# Substitutions in a minibinder against a Prevotella DUF3256 protein

The target is a DUF3256 domain-containing protein from Prevotella.

Target sequence: MKKIFLILLVSFSLLPLNAQNMRQIWLEMPDSIVPYLNRSLRTELADYVTMGMKSEVMNALRDTTRIEKLTDDYILVQLSNATKLEIKSLDASTIVMVQTWCGPLAESKLSLFSNNWEAKPLNIDVSPIFVKPDTMSQQRYSELLDMANITMNEFQLSVKDNSLTIKYSVPLLSSTDKKEMQAILRQRKLNWNGTTFK

Starting binder: GVEEEVEELEELLEEVEEAETNEEYKEALKKLRKAFKKYLKENGGEAAMKFVMKNADVLAKLPADPDEPGETLLEKLGWVARVVYFRSQQ

Structure prediction before any mutation:
């Protein structure tokens, strides 16, 4: 009786509501989110990390998938040569996911979920920030801004905190214009405030 | 409207095809890229993909950068349109 009660108390105290780790989040992800990487393959990938082995499988599209990093609250997955996936547990109720496609430029999709993988709405301001260097004429700066009416948005999560970095690029530029565009674009860092990234 | 904007894009594409010098090609590309991005922003990725698909045979023969062989206008314009299309499917 006393020994069983102590075991139950210890077990209860060792199950904090915020103790769901990224391994569990990864395994419980619905197959529909990445249909070519089912639970069995996700389990194999996670087991390789636990065993200290190279975490690598062939997915159902015959691409190589790798876990590049797995911590208590963050995972980085190379789904294929051209795609990556990041997931982070932001708090007791919120998971953020970033899927990035790397073609000529990188473009990302940002999603929020509950801890049960239920979709949550997200509205963020993704507007790029431009700054004119002192060495650049106003005329040239205005020309570059006209070229930036379409941007690609690459999102990156942080391992260390609950920030989101947005890196911008502009498609369909000559080599010269690309270099000058890079000089006026600024990346943004947004912080999780419990509801959104600001 | 949309039909007039597509005709403008097709006229600019003809300028790229008909360029006789590297400098003419680069200038025509600059105009085409600008007009295509405007069309894409105003009309969305699906409309832009329809333009790319309609002109795919021509675009596949044209280098995206005359100084760097390898990628065609089909690949470059198609990628941008596809990304914008998928962005809108959220």
């Amino acid at each position: 009786m006393k020994k069983i009660f102590l075991i139950l108390l210890v077990s209860f105290s060792l199950l904090p509501l915020n103790a769901q780790n990224m391994r569990q989040i990864w395994l419980e992800m619905p197959d529909s989110i990445v249909p070519y990487l089912n639970r069995s393959l996700r389990t194999e990938l996670a087991d390789y990390v636990t065993m200290g082995m190279k975490s690598e499988v062939m997915n159902a599209l015959r691409d190589t998938t790798r876990i590049e990093k797995l911590t208590d609250d963050y995972i980085l997955v190379q789904l294929s040569n051209a795609t990556k996936l990041e997931i982070k547990s932001l708090d007791a109720s919120t998971i953020v996911m970033v899927q990035t496609w790397c073609g000529p430029l990188a473009e990302s999709k940002l999603s929020l979920f509950s801890n049960n993988w239920e979709a949550k709405p997200l509205n963020i301001d993704v507007s790029p920030i431009f700054v004119k260097p002192d060495t650049m004429s106003q005329q040239r700066y205005s020309e570059l801004l006209d070229m930036a009416n379409i941007t690609m948005n690459e999102f990156q999560l942080s391992v260390k905190d609950n920030s989101l970095t947005i890196k911008y690029s502009v498609p369909l530029l000559s080599s010269t214009d690309k270099k000058e565009m890079q000089a006026i674009l600024r990346q943004r860092k947004l912080n999780w405030n419990g509801t959104t990234f600001k | 409207g949309v039909e007039e904007e597509v005709e403008e894009l097709e006229e600019l594409l003809e300028e790229v095809e008909e360029a006789e010098t590297n400098e003419e090609y680069k200038e025509a590309l600059k105009k085409l890229r600008k007009a295509f991005k405007k069309y894409l922003k105003e009309n969305g990725g699906e409309a832009a993909m329809k333009f790319v698909m309609k002109n795919a045979d021509v675009l596949a023969k044209l280098p995206a950068d005359p100084d760097e062989p390898g990628e065609t206008l089909l690949e470059k314009l198609g990628w941008v349109a596809r990304v914008v299309y998928f962005r809108s499917q959220q």

Every structure here is modeled, so every effect on binding is a prediction rather than a measurement.

## Trial 1: K37R and W79Q

What happens with K37R in the binder's helix 2 and W79Q in helix 4?

Prediction: The pair ranks higher and becomes the working design. Gln79 keeps tryptophan's contacts with target Gly103 and Pro104, reaches Leu105 and Met152, and hydrogen bonds to the Leu105 backbone, a natural partner for an amide. Arg37 bonds to the target backbone at Leu172, where lysine used Met147 and Pro171. Neither substitution can take sole credit.

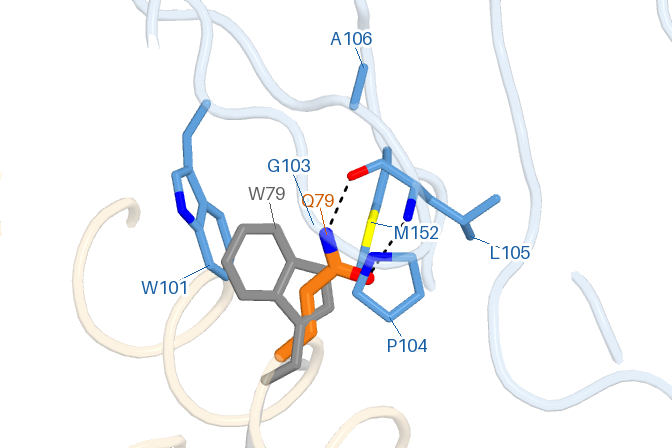
W79Q, with the old side chain gray, the new one orange, and target residues including Pro104, Leu105 and Met152 blue. Each close-up shows one of several predicted models, with close polar atoms joined by dashes; some don't hold up in repeat predictions, and the text doesn't count them.

## Trial 2: E75Y and Q79V

How does helix 4 respond to E75Y with Q79V?

Prediction: The variant ranks far lower. Glu75 only grazes target Pro104, whereas Gln79 holds that loop through a hydrogen bond valine's side chain cannot make. No reliable bound structure emerges, so the new contacts are unknown.

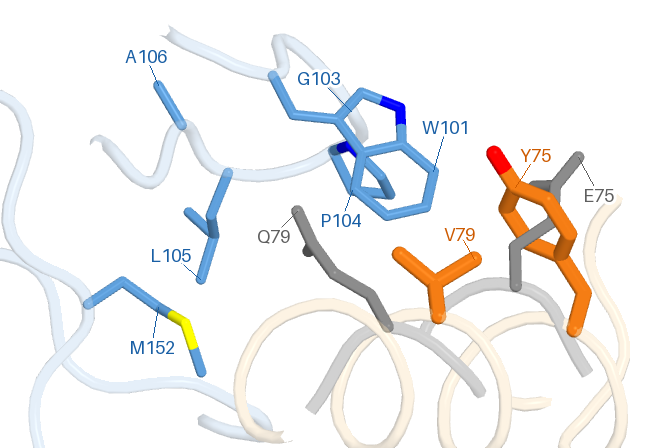
E75Y and Q79V near target Gly103, Pro104 and Leu105.

## Trial 3: V80W

What does V80W do in helix 4?

Prediction: It is computed to be strongly unfavorable. Val80 sits against the target's nonpolar Met152, Pro171 and Leu172. Tryptophan may be too bulky to fit comfortably, though the variant cannot be placed with confidence.

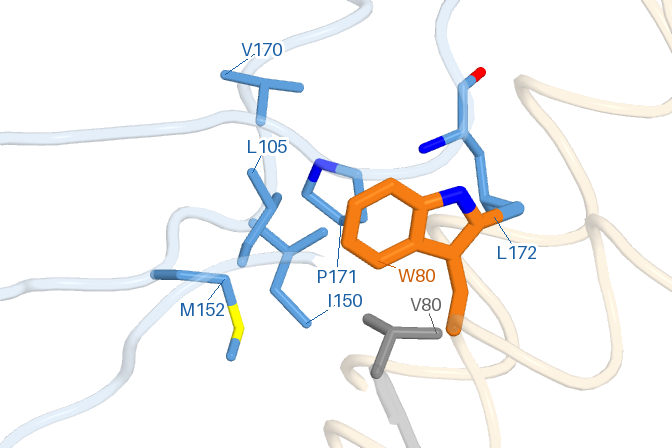
V80W beside target Met152, Pro171 and Leu172.

## Trial 4: Q90W

What about Q90W, at the binder's C-terminus?

Prediction: Predicted affinity decreases sharply. Trp90 keeps glutamine's contact with target Lys109 and adds Gln99 and Trp101. Meanwhile, binder Gln79 loses its bond to target Leu105 and its contact with Gly103. The local gain may come at the expense of a more valuable interaction.

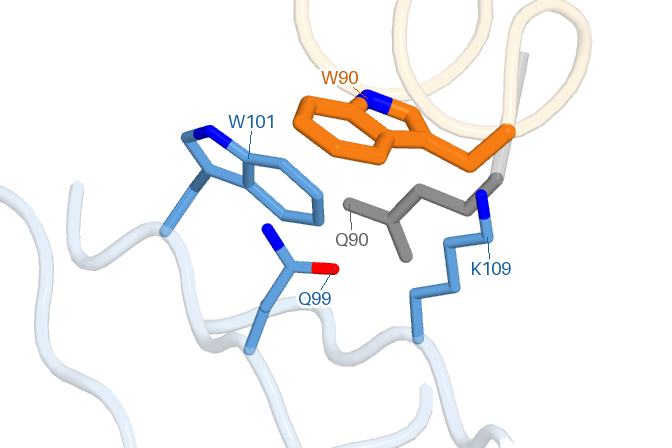
Q90W near target Gln99, Trp101 and Lys109, with the old binder laid onto the new pose.

## Trial 5: Q79V

How does Q79V fare alone?

Prediction: It is predicted to weaken binding greatly. Again there is no dependable pose, so this substitution suffices for a large loss without E75Y. Short, branched valine probably cannot replace glutamine's reach to the backbone of target Leu105.

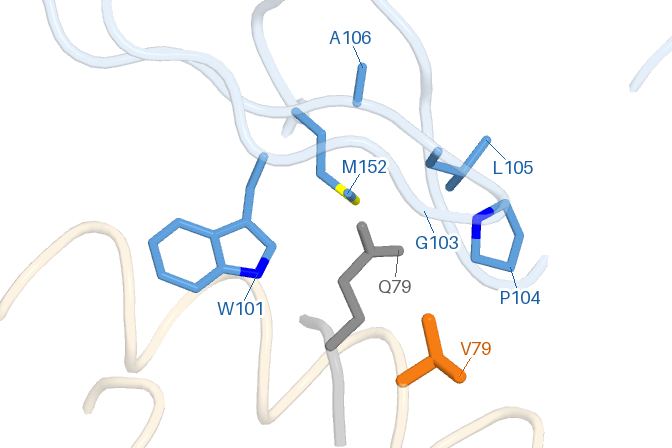
Q79V beside target Pro104, Leu105 and Met152.

## Trial 6: K76S

What follows when K76S shortens a helix 4 side chain?

Prediction: Predicted affinity increases, and Ser76 joins the working design. Lysine rests against target Pro104, while serine only brushes Pro104 and Leu172. Binder Val80 gains contact with target Ile150, so the smaller residue may let the helix settle better.

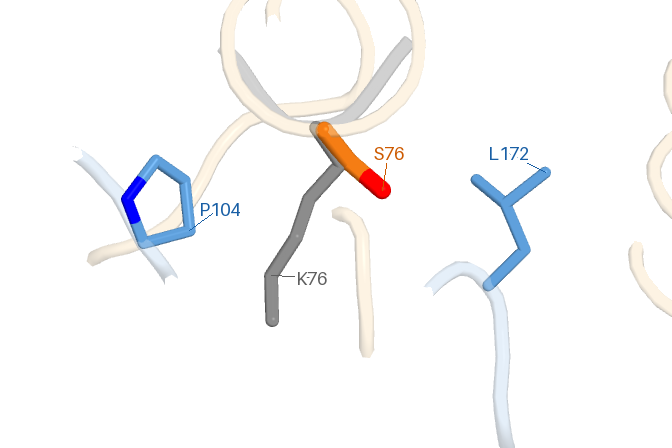
K76S near target Pro104 and Leu172.

## Trial 7: Q79T

How does a different polar residue, Q79T, compare?

Prediction: It ranks lower. Threonine keeps target Met152 but gives up Gly103, Pro104 and Leu105, backbone bond included. Binder Val80 also loses target Met152. Polarity alone seems insufficient without the length to reach the loop.

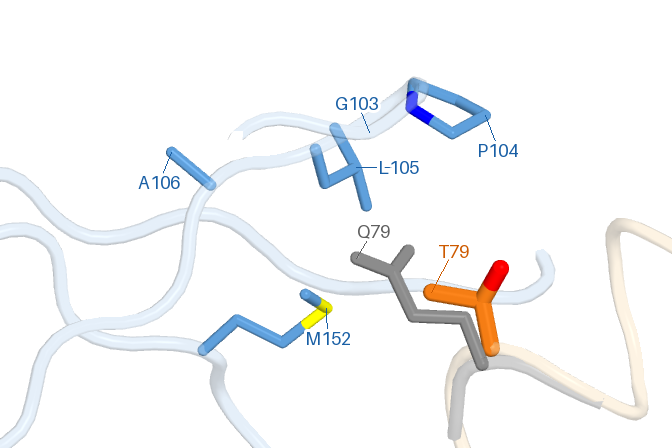
Q79T near target Gly103, Leu105 and Met152.

## Trial 8: R33N

What is the effect of removing a helix 2 charge with R33N?

Prediction: The ranking is essentially unchanged, and the working design keeps Arg33. Both side chains lie against target Leu172, suggesting that this contact needs neither arginine's charge nor its length.

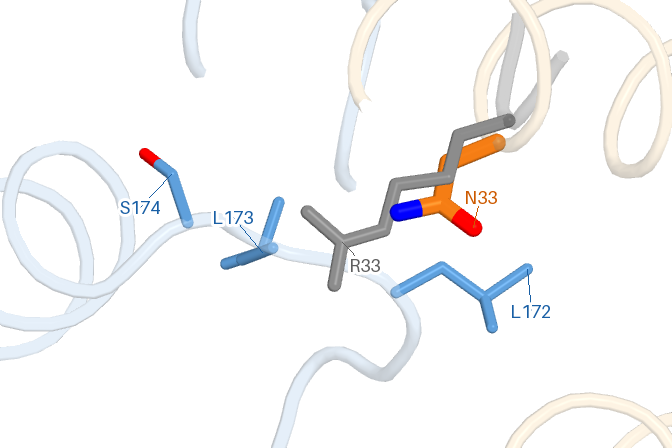
R33N beside target Leu172, Leu173 and Ser174.

## Trial 9: L77E

And if L77E introduces a charge into helix 4?

Prediction: The substitution is computed to be about neutral, and Leu77 stays. Leucine packs against target Leu172, which glutamate hardly reaches. That contact appears dispensable, perhaps because other binder residues also cover this target leucine.

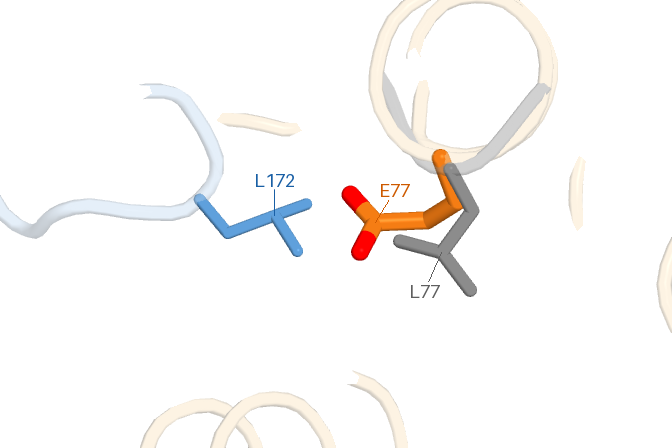
L77E beside target Leu172.

## Trial 10: L40I and R82W

What comes of pairing L40I in helix 2 with R82W in helix 4?

Prediction: The pair is predicted to strengthen binding, and both enter the working design. Ile40 meets target Ile150, as leucine does. Arg82 has no consistent partner, but Trp82 lies against target Trp101. Binder Phe86 also gains target Trp101 and Lys109, and binder Gln90 hydrogen bonds to that lysine. An aromatic cluster is a plausible cause, though neither substitution is tested alone.

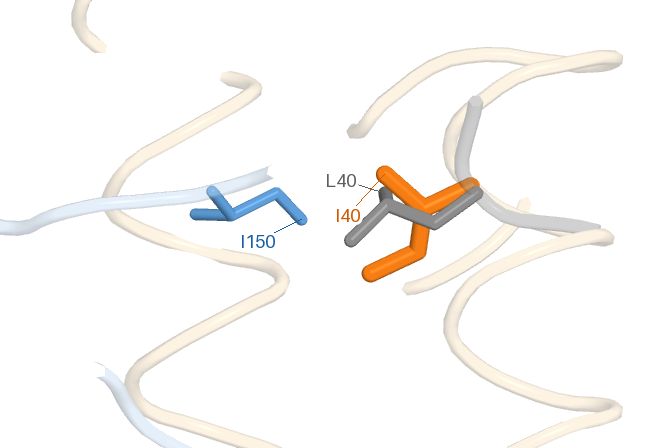
L40I beside target Ile150.

## Trial 11: R33W and Q79T

Where does R33W combined with Q79T rank?

Prediction: It ranks lower than the working design. Trp33 extends beyond target Leu172 to Leu173 and Ser174, but Thr79 again retains only target Met152. Given trial 7, losing the hold on the target's Leu105 loop is the likelier cause.

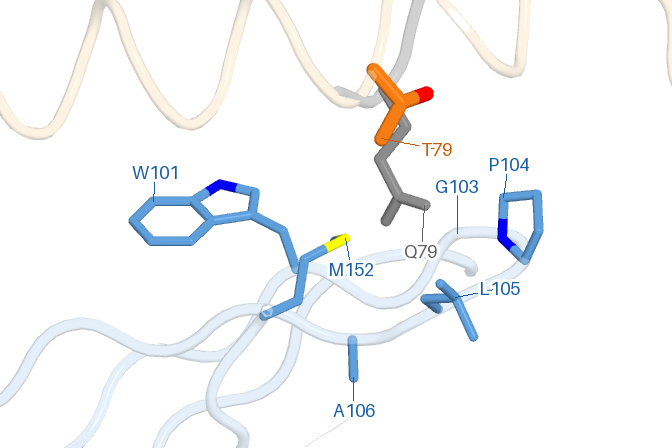
Q79T near target Pro104, Leu105 and Met152.

## Trial 12: V80M and V83L

What if V80M and V83L enlarge two nonpolar residues in helix 4?

Prediction: The combination is computed to be highly unfavorable. Met80 still meets target Ile150, Pro171 and Leu172, and Leu83 still meets target Glu107 and Met152. These unchanged partners do not explain the drop, although crowding is possible.

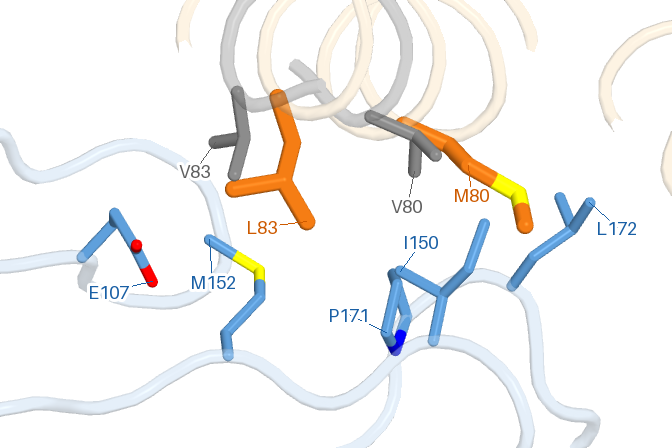
V80M and V83L among target Glu107, Ile150, Met152, Pro171 and Leu172.

## Trial 13: F86R and R87Q

How does moving a charge along helix 4, through F86R and R87Q, play out?

Prediction: Predicted affinity decreases. Arg86 takes over Arg87's salt bridge to target Glu107 and keeps touching target Trp101, while Gln87 hydrogen bonds to target Glu107 and the Thr151 backbone. However, binder positions 86 and 90 both lose target Lys109. The relocated bridge may not make up for that loss.

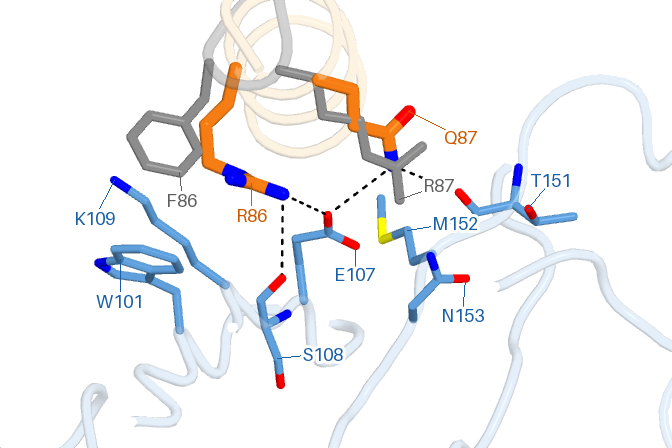
F86R and R87Q near target Trp101, Glu107, Lys109 and Thr151.

## Trial 14: Q79K and Q90D

What happens when Q79K and Q90D turn two amides into charges?

Prediction: Binding is predicted to weaken substantially. Of glutamine's target partners, Lys79 keeps only Pro104. Asp90 bonds to target Lys109 through its own backbone, losing glutamine's packing and forming no salt bridge. Either substitution could contribute, but length alone does not preserve the contacts at position 79.

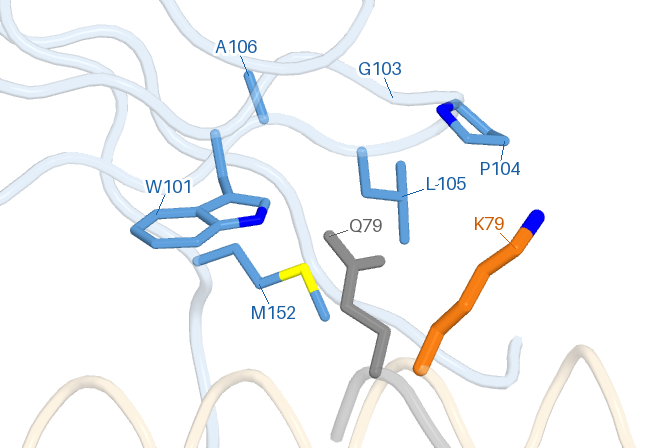
Q79K near target Pro104, Leu105 and Met152.

## Trial 15: W82Q and F86W

What if W82Q and F86W shift the tryptophan one helical turn?

Prediction: The shift is computed to be unfavorable. Gln82 scarcely reaches target Trp101. Trp86 still touches it, but both this residue and binder Gln90 lose target Lys109. One large aromatic seems a poor replacement for the tryptophan and phenylalanine pair.

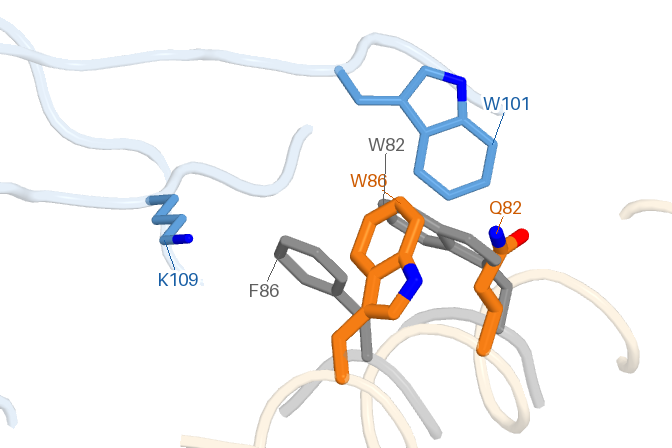
W82Q and F86W beside target Trp101 and Lys109.

## Trial 16: V80W

How does V80W behave in the present working design?

Prediction: It ranks lower. This time a pose emerges, in which Trp80 keeps target Ile150 and Pro171 but trades Leu172 for Met152. Binder Phe36 loses its packing against target Leu172, and binder Arg37 its bond there, suggesting that the bulk displaces neighbors.

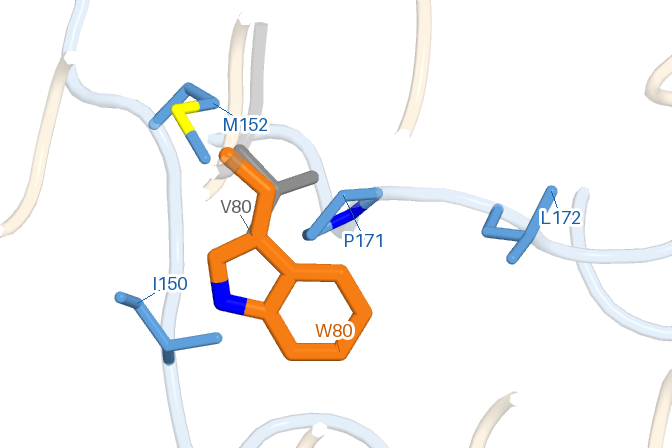
V80W among target Ile150, Met152, Pro171 and Leu172.

## The final design

The best design, from trial 10, carries K37R, L40I, K76S, W79Q and R82W. It ranks far higher than the start, with a confidently predicted interface.

Final binder: GVEEEVEELEELLEEVEEAETNEEYKEALKKLRKAFRKYIKENGGEAAMKFVMKNADVLAKLPADPDEPGETLLESLGQVAWVVYFRSQQ

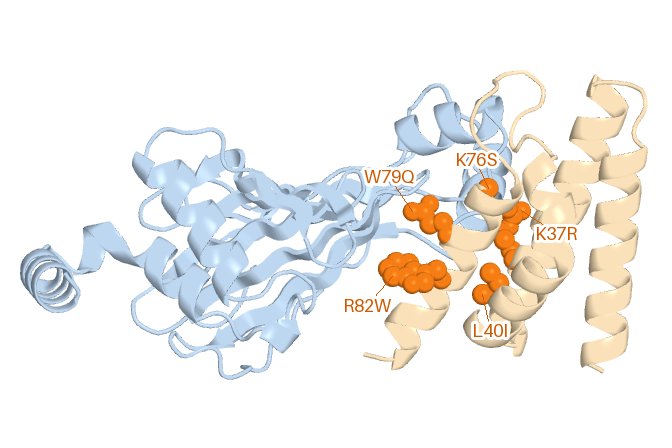
The final complex, with the target pale blue, the binder pale orange, and side chains that differ from the start as orange spheres.

## What this target wants

In helix 4, the predictions favor glutamine at binder position 79, where it reaches the backbone of target Leu105. They favor compact valines at 80 and 83 against the target surface around Ile150, Met152 and Pro171, and serine over lysine at 76. The preferred arrangement also sets binder Trp82 and Phe86 against target Trp101, Arg87 against target Glu107, and Gln90 against target Lys109.

In helix 2, binder Phe36 and Arg37 engage target Leu172, and Ile40 covers target Ile150. Binder positions 33 and 77 appear more tolerant. Preferences at 37, 40, 82, 83, 86 and 87 rest only on paired substitutions.

The predictions disfavor short, branched residues at 79, added bulk at 80 and tryptophan at 90. New contacts seem to be worth little when they cost the binder its hold on the target's loops.